# Nanobody substitutions against a DUF4367 domain

The target was a DUF4367 domain-containing protein from Bacillota: MGTYVEKPSLKVDWEQYADHATNDSMVKRGINQEMVDSYVANGKALSQGNGKYAFVSRDGVAVVTSNGKLVTTWSSANFDANMLEIVDKLFGKGK

The starting binder was a 113-residue nanobody: DVQLQASGGGSVQAGGSLRLSCVASQNISDMDYMGWYRQVPGSQRERVALIFEDIILYAGSVEGRFTISRDNAKNSIYLQMNNLKPEDSAVYYCRALADGNYWGQGTQVTVSS

Predicted complex (target, then binder):
Amino acid sequence: MGTYVEKPSLKVDWEQYADHATNDSMVKRGINQEMVDSYVANGKALSQGNGKYAFVSRDGVAVVTSNGKLVTTWSSANFDANMLEIVDKLFGKGK
Amino acid sequence: DVQLQASGGGSVQAGGSLRLSCVASQNISDMDYMGWYRQVPGSQRERVALIFEDIILYAGSVEGRFTISRDNAKNSIYLQMNNLKPEDSAVYYCRALADGNYWGQGTQVTVSS
């Protein structure tokens, strides 16, 4: 059973932290900054207690540090069976 | 490239406990998710437990008896296995998903009645 946290007012700091490696990984996965911002804005925030938050939505996931650095992201097009089950457990059988 | 080393298997009587450990060669905070799977000869590997950030999934047959946990400082995940049953006997595998799918070597758990 995972732990939900109150949604923090956290967003990715694209100006400070977006680098070539991050951008290349996003492009390879078909993801742009607007999509990531949507995942953070609309997703349920989950925490490991180590200064990182996973923002999980039906459309994708963004993992962001407390200071606004994007760690990783992937869209629902890239969800495997485990991620689909995780999303179903978080949101229920969604409409 | 991630290397995973699972350990902690062994033989135990029904009702006993074991704790499995899996050490990763890279920071586990960089993985998408990690988990434990098990396999009985002649069957496919089945998911036993999975940890993704704060979300934990358990197979129904082990829920309430097994606990997955993570220690980022030791680059490790664990599976605490309580109230073991003969049907829990299997080879247990640690798994990590990152830019690829990585499996550890299996560790045998044998539960005698």

The site on the target combined strand residues, including L46, A54, V56 and W74, with a helix carrying N82, M83, E85 and I86, and loop residues such as Q48 and D80. The nanobody approached it with CDR1, CDR2 and framework side chains. Numbering is sequential along each chain and follows no antibody scheme.

All structures and binding effects were computed, and none was measured. Each mutant was built from, and compared with, the best design so far, called the reference.

## The CDR1 and CDR2 loops

The first mutant combined D30→N and F52→L. The binder's D30 only grazed the target's K52, whereas its F52 lay against the target's V56, W74, M83 and I86. Predicted affinity fell, and the complex could not be modelled reliably. Leucine may have underfilled the ring's hydrophobic seat, though the lost charge at position 30 could also have mattered.

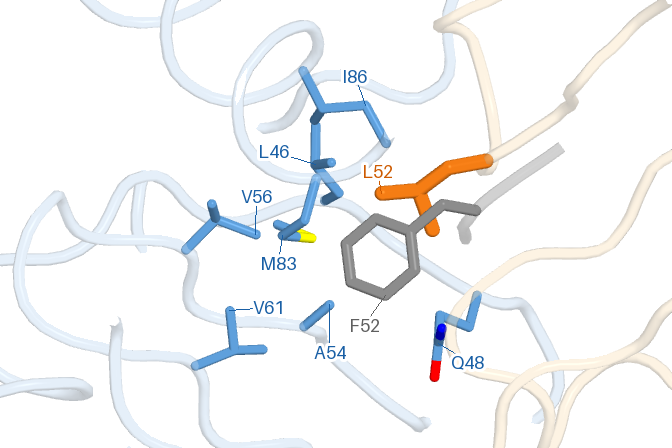
F52→L near target A54, V56, M83 and I86, with the old side chain gray, the new one orange and target residues blue. The close-ups each come from a single predicted structure, whose polar contacts are dashed; the text counts only contacts that most of the models share.

D54→Y replaced a binder aspartate that lightly brushed the target's G2, T3, L46 and S47. The substitution was predicted to impair binding. No dependable binding mode emerged, perhaps because a bulky ring had too little room there.

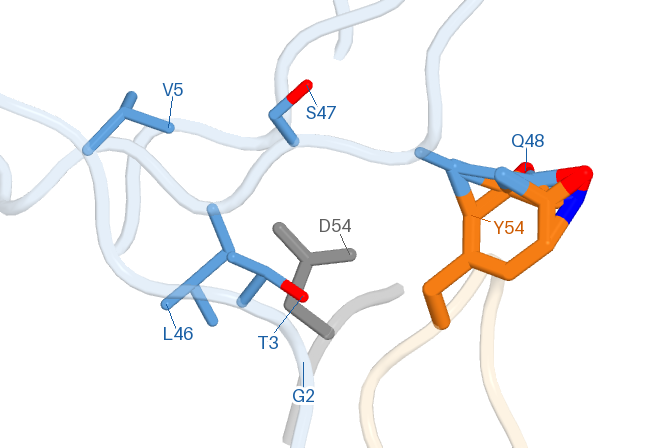
D54→Y beside target G2, T3, L46 and S47.

In CDR1, S29→W enlarged a serine that had only marginal contact with the target's N50 and K52. Predicted affinity hardly moved. The tryptophan settled against both residues, while the binder's L57 lost contact with the target's I86. Extra bulk against this polar edge apparently brought no net gain.

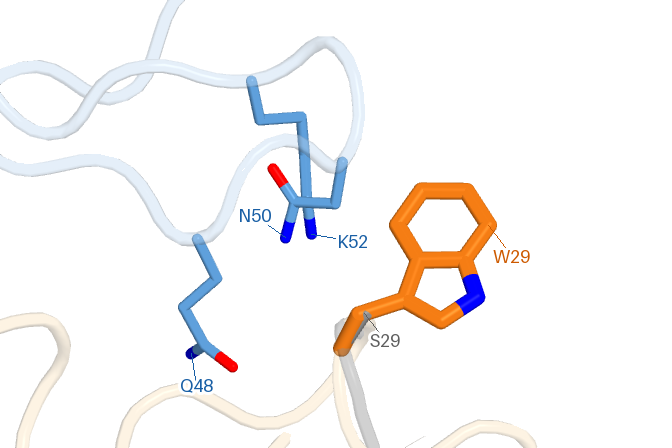
S29→W near target Q48, N50 and K52, with the old binder laid onto the new pose.

The same serine changed again in a mutant pairing S29→Q with Y33→N. The binder's Y33 had hydrogen-bonded to the target's D80 and N82 and rested against them and M83. The modelled interface deteriorated, leaving the nanobody's placement uncertain. Since position 29 had tolerated tryptophan, I would suspect the loss of tyrosine's reach and ring, although neither substitution was tested alone.

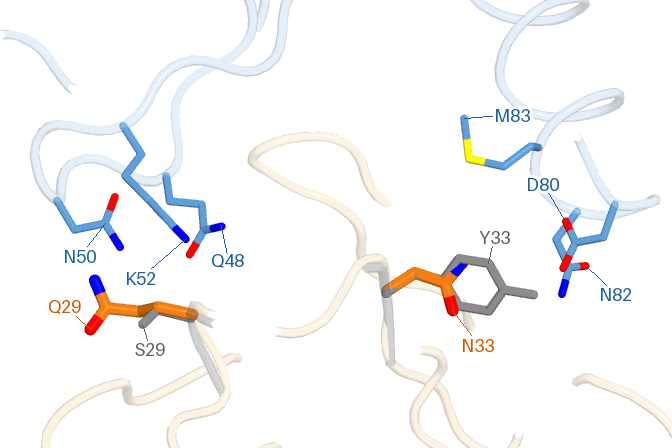
Y33→N and S29→Q with target D80, N82, M83, N50 and K52, the mutant laid onto the earlier pose.

## The target's strands and the edge of its helix

E53→Y replaced a CDR2 glutamate that lay on the target's L46, Q48 and A54 and hydrogen-bonded to Q48. Predicted affinity rose sharply, and this mutant became the reference. The tyrosine kept those neighbors, without the hydrogen bond, and also reached the target's S47, Y53 and V63. The binder's D54 gained a backbone-to-backbone hydrogen bond with target S47, while its Y33 left target M83. A ring probably suited this largely nonpolar surface much better than a carboxylate, which is costly to bury.

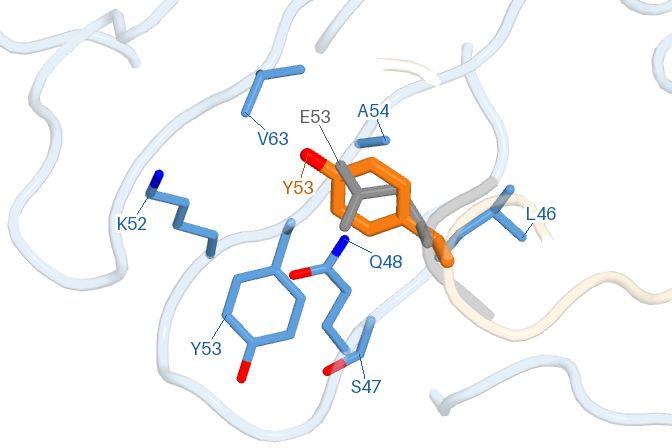
E53→Y among target L46, S47, Q48, Y53, A54 and V63.

Y53→F then removed the hydroxyl from that binder tyrosine, which spanned the patch from target L46 to V63. The change was computed to be about neutral, so tyrosine stayed. Phenylalanine covered much the same surface, exchanging target Q48 for K52. Other contacts shifted, including the loss of a salt bridge between binder D30 and target K52. The ring seemed to matter more than its hydroxyl.

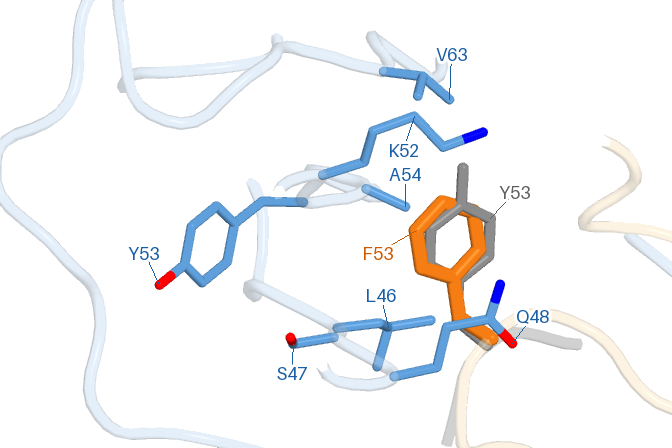
Y53→F with target L46, Q48, K52, Y53, A54 and V63.

Over in CDR3, R95→L replaced an arginine that only skimmed the target's D80 and N82. Predicted binding was essentially unchanged. The leucine made no lasting contact, suggesting that the arginine had contributed little despite the nearby aspartate.

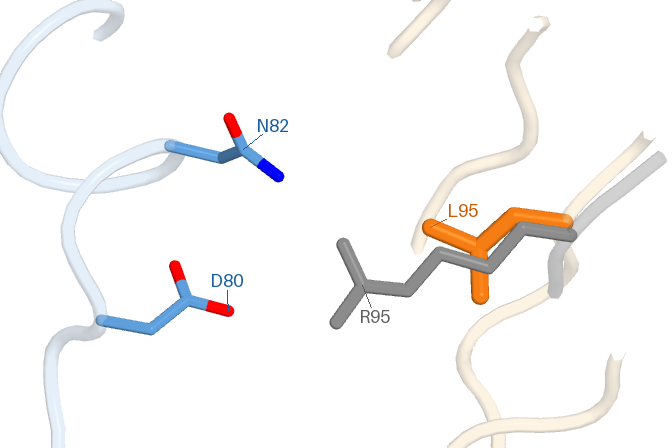
R95→L near target D80 and N82.

Y53→K put a lysine in place of the binder ring lying over the target's L46, A54 and V63. Predicted affinity fell steeply, and no trustworthy pose was found. Lysine lacks a flat face and would bring a charge onto a nonpolar patch beside the target's K52, which plausibly explained the result.

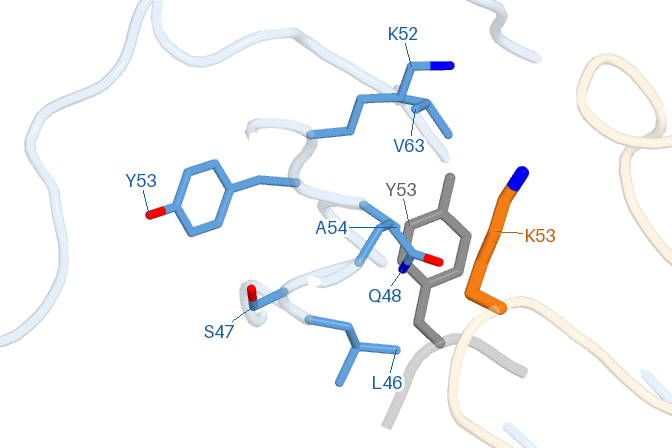
Y53→K with target L46, Q48, K52, A54 and V63.

I56→V trimmed a binder residue that was in slight contact with the target's K89. The modelled interface was neither better nor worse. Valine grazed K89 in the same way, as expected of a peripheral position. Some nearby contacts dropped out, including the backbone hydrogen bond between binder D54 and target S47, with no evident cost.

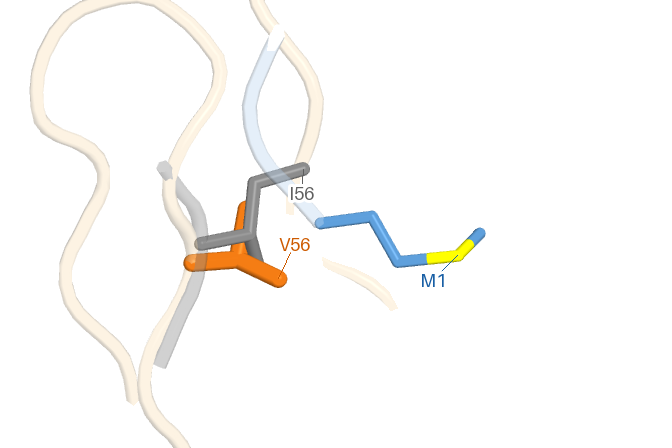
I56→V near target M1.

L50→S and Y53→L came together, altering the binder leucine that rested on the target's N82 and the tyrosine that covered the strands. The pair was computed to be strongly unfavorable, and the complex had no well-defined arrangement. Leucine may be a poor stand-in for a ring at position 53, but the serine could equally have removed support at N82.

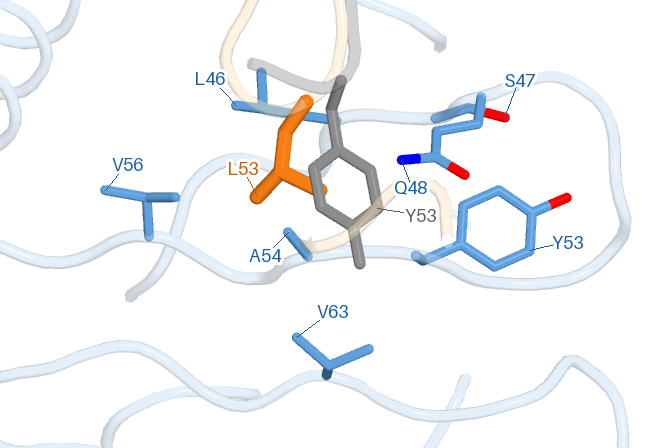
Y53→L with target L46, Q48, Y53, A54 and V63, the mutant laid onto the earlier pose.

## The hydrophobic patch and its rim

The next mutant carried S29→T and I55→L. The binder's serine sat loosely by the target's Q48, N50 and K52, and its isoleucine lay against the target's L46, I86, K89 and L90. Together the substitutions were predicted to improve binding, and both passed into the reference.

Threonine now rested on Q48 and made a backbone hydrogen bond to K52, leucine kept the isoleucine's partners, and binder D54 closed onto target S47. Binder R70 lost its contact with target Q48. Either a firmer rim or a better-fitting aliphatic side chain could have produced the gain.

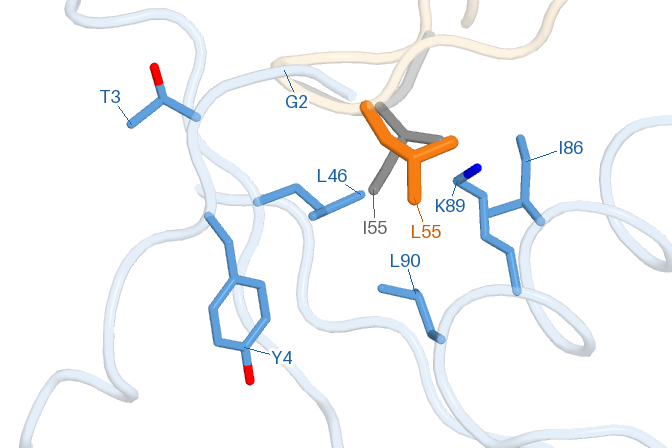
I55→L among target L46, I86, K89 and L90.

T29→A and F52→V shortened that threonine and the binder phenylalanine, which by then touched the target's L46, A54, V56, M83 and I86. The modelled interface deteriorated badly, with no convincing docked arrangement. Both mutants that shrank F52 had now lost ground, consistent with a need for a large side chain between strands and helix, although each carried a second substitution.

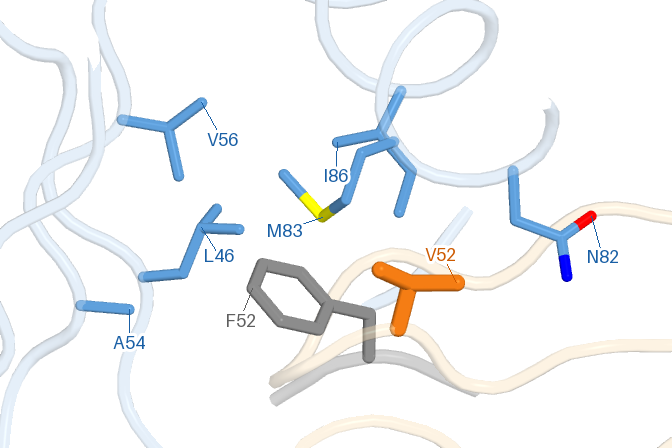
F52→V with target L46, A54, V56, M83 and I86, the mutant laid onto the earlier pose.

D99→G removed a CDR3 side chain that had no persistent contact with the target. Predicted affinity stayed level. Glycine made no contact either, so the position appeared to lie outside the interface.

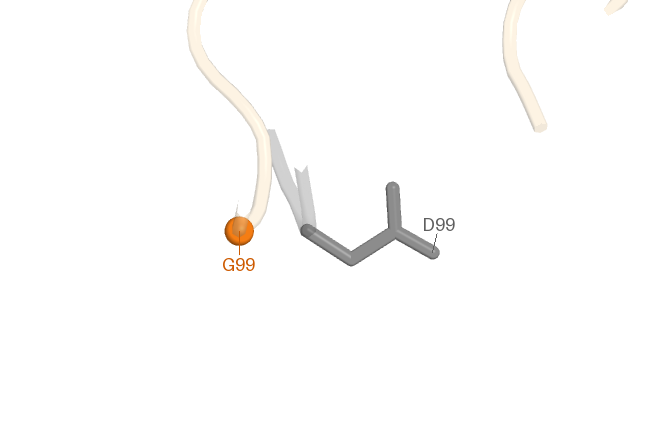
D99→G, with no target residue close enough to be drawn.

Y53→N was combined with I56→A, replacing the binder's ring on the strands and an isoleucine that brushed the target's M1, G2 and K89. This was predicted to impair binding severely. Asparagine hydrogen-bonded to the backbone of target L46 and stayed against L46, S47 and Q48, but no longer reached the target's Y53, A54 or V63. Alanine still grazed G2 and K89. Binder T29, F52 and D54 also lost contacts. The new hydrogen bond probably could not repay the lost aromatic packing.

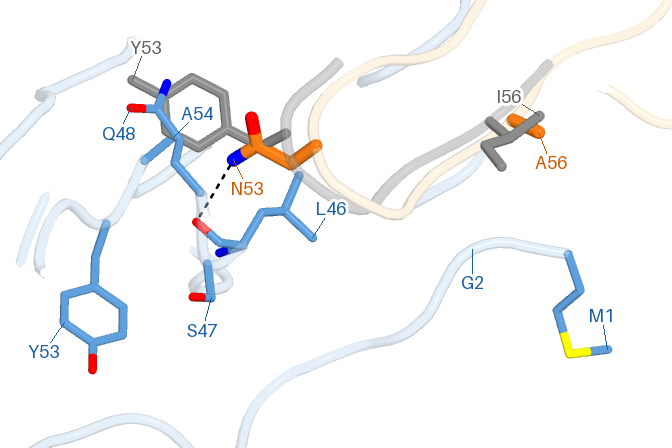
Y53→N and I56→A with target M1, G2, L46, S47, Q48, Y53 and A54.

D32→Q changed a CDR1 aspartate that, in the reference, made only glancing contact with the target's W74. The substitution was computed to be favorable and was carried forward. Glutamine lay against the tryptophan, and its longer, uncharged side chain likely suited the indole better than a short carboxylate had.

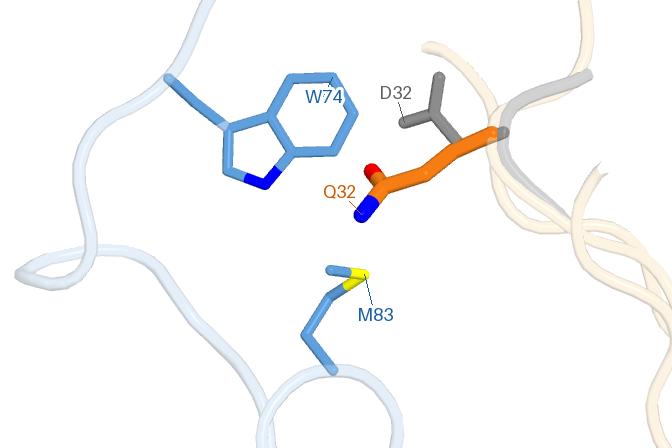
D32→Q beside target W74 and M83.

I56→A was also tested alone, on the binder isoleucine at the fringe of the target's K89. Predicted affinity held about steady, and the reference kept isoleucine. Alanine remained in faint contact with K89, and binder L50 picked up target I86. This tolerance pointed to Y53→N as the main cause of the earlier double mutant's decline.

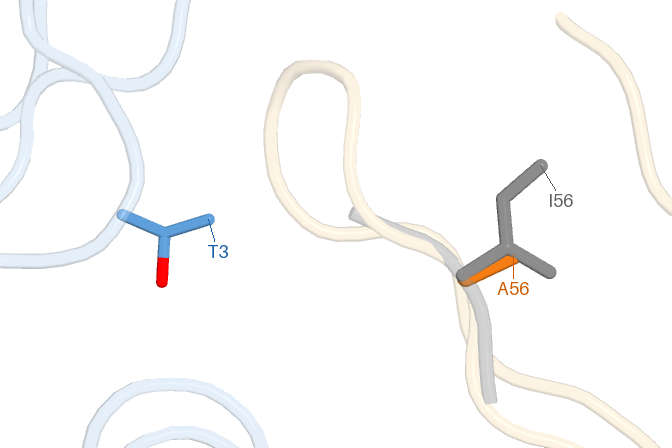
I56→A near target T3.

## The whole interface

The best design was the D32→Q mutant, which also carried S29→T, E53→Y and I55→L: DVQLQASGGGSVQAGGSLRLSCVASQNITDMQYMGWYRQVPGSQRERVALIFYDLILYAGSVEGRFTISRDNAKNSIYLQMNNLKPEDSAVYYCRALADGNYWGQGTQVTVSS

Its predicted binding was far better than that of the starting nanobody, and its interface was modelled with confidence.

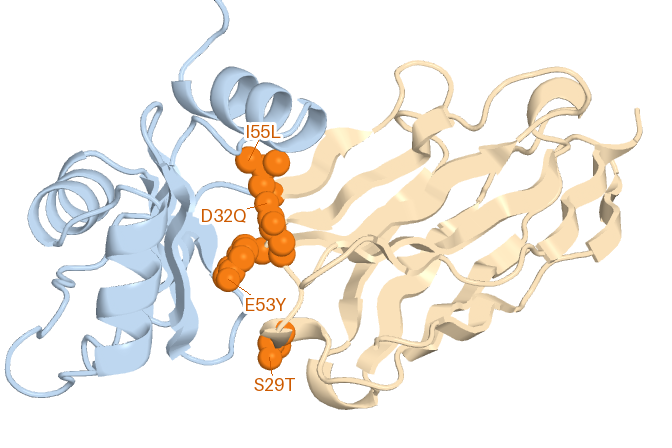
The final complex, with the target pale blue, the binder pale orange and the side chains that differ from the start as orange spheres.

The predictions favored a hydrophobic CDR2 core. The clearest preference was for an aromatic ring, tyrosine or phenylalanine, at binder position 53, over the target's L46, A54 and V63. Binder F52 bridged the strands and the helix, and L55 lay against the target's L46, I86 and L90. Between them in sequence, a small D54 hydrogen-bonded to the backbone of target S47.

In CDR1, the models preferred neutral glutamine to aspartate at position 32, against target W74. They accepted several side chains at position 29, where threonine was favored only in company with L55. Polar contacts completed the site: binder Y33, Y37 and R47 hydrogen-bonded to target N82, binder R47 paired with target E85, and binder D30 paired with target K52. The two framework residues, Y37 and R47, were never varied.

The predictions argued against charged or small polar residues at binder position 53 and a bulky ring at 54. With less certainty, because the evidence came from double mutants, they also argued against shrinking Y33, L50 or F52. Binder positions 56, 95 and 99 were indifferent to the substitutions tried.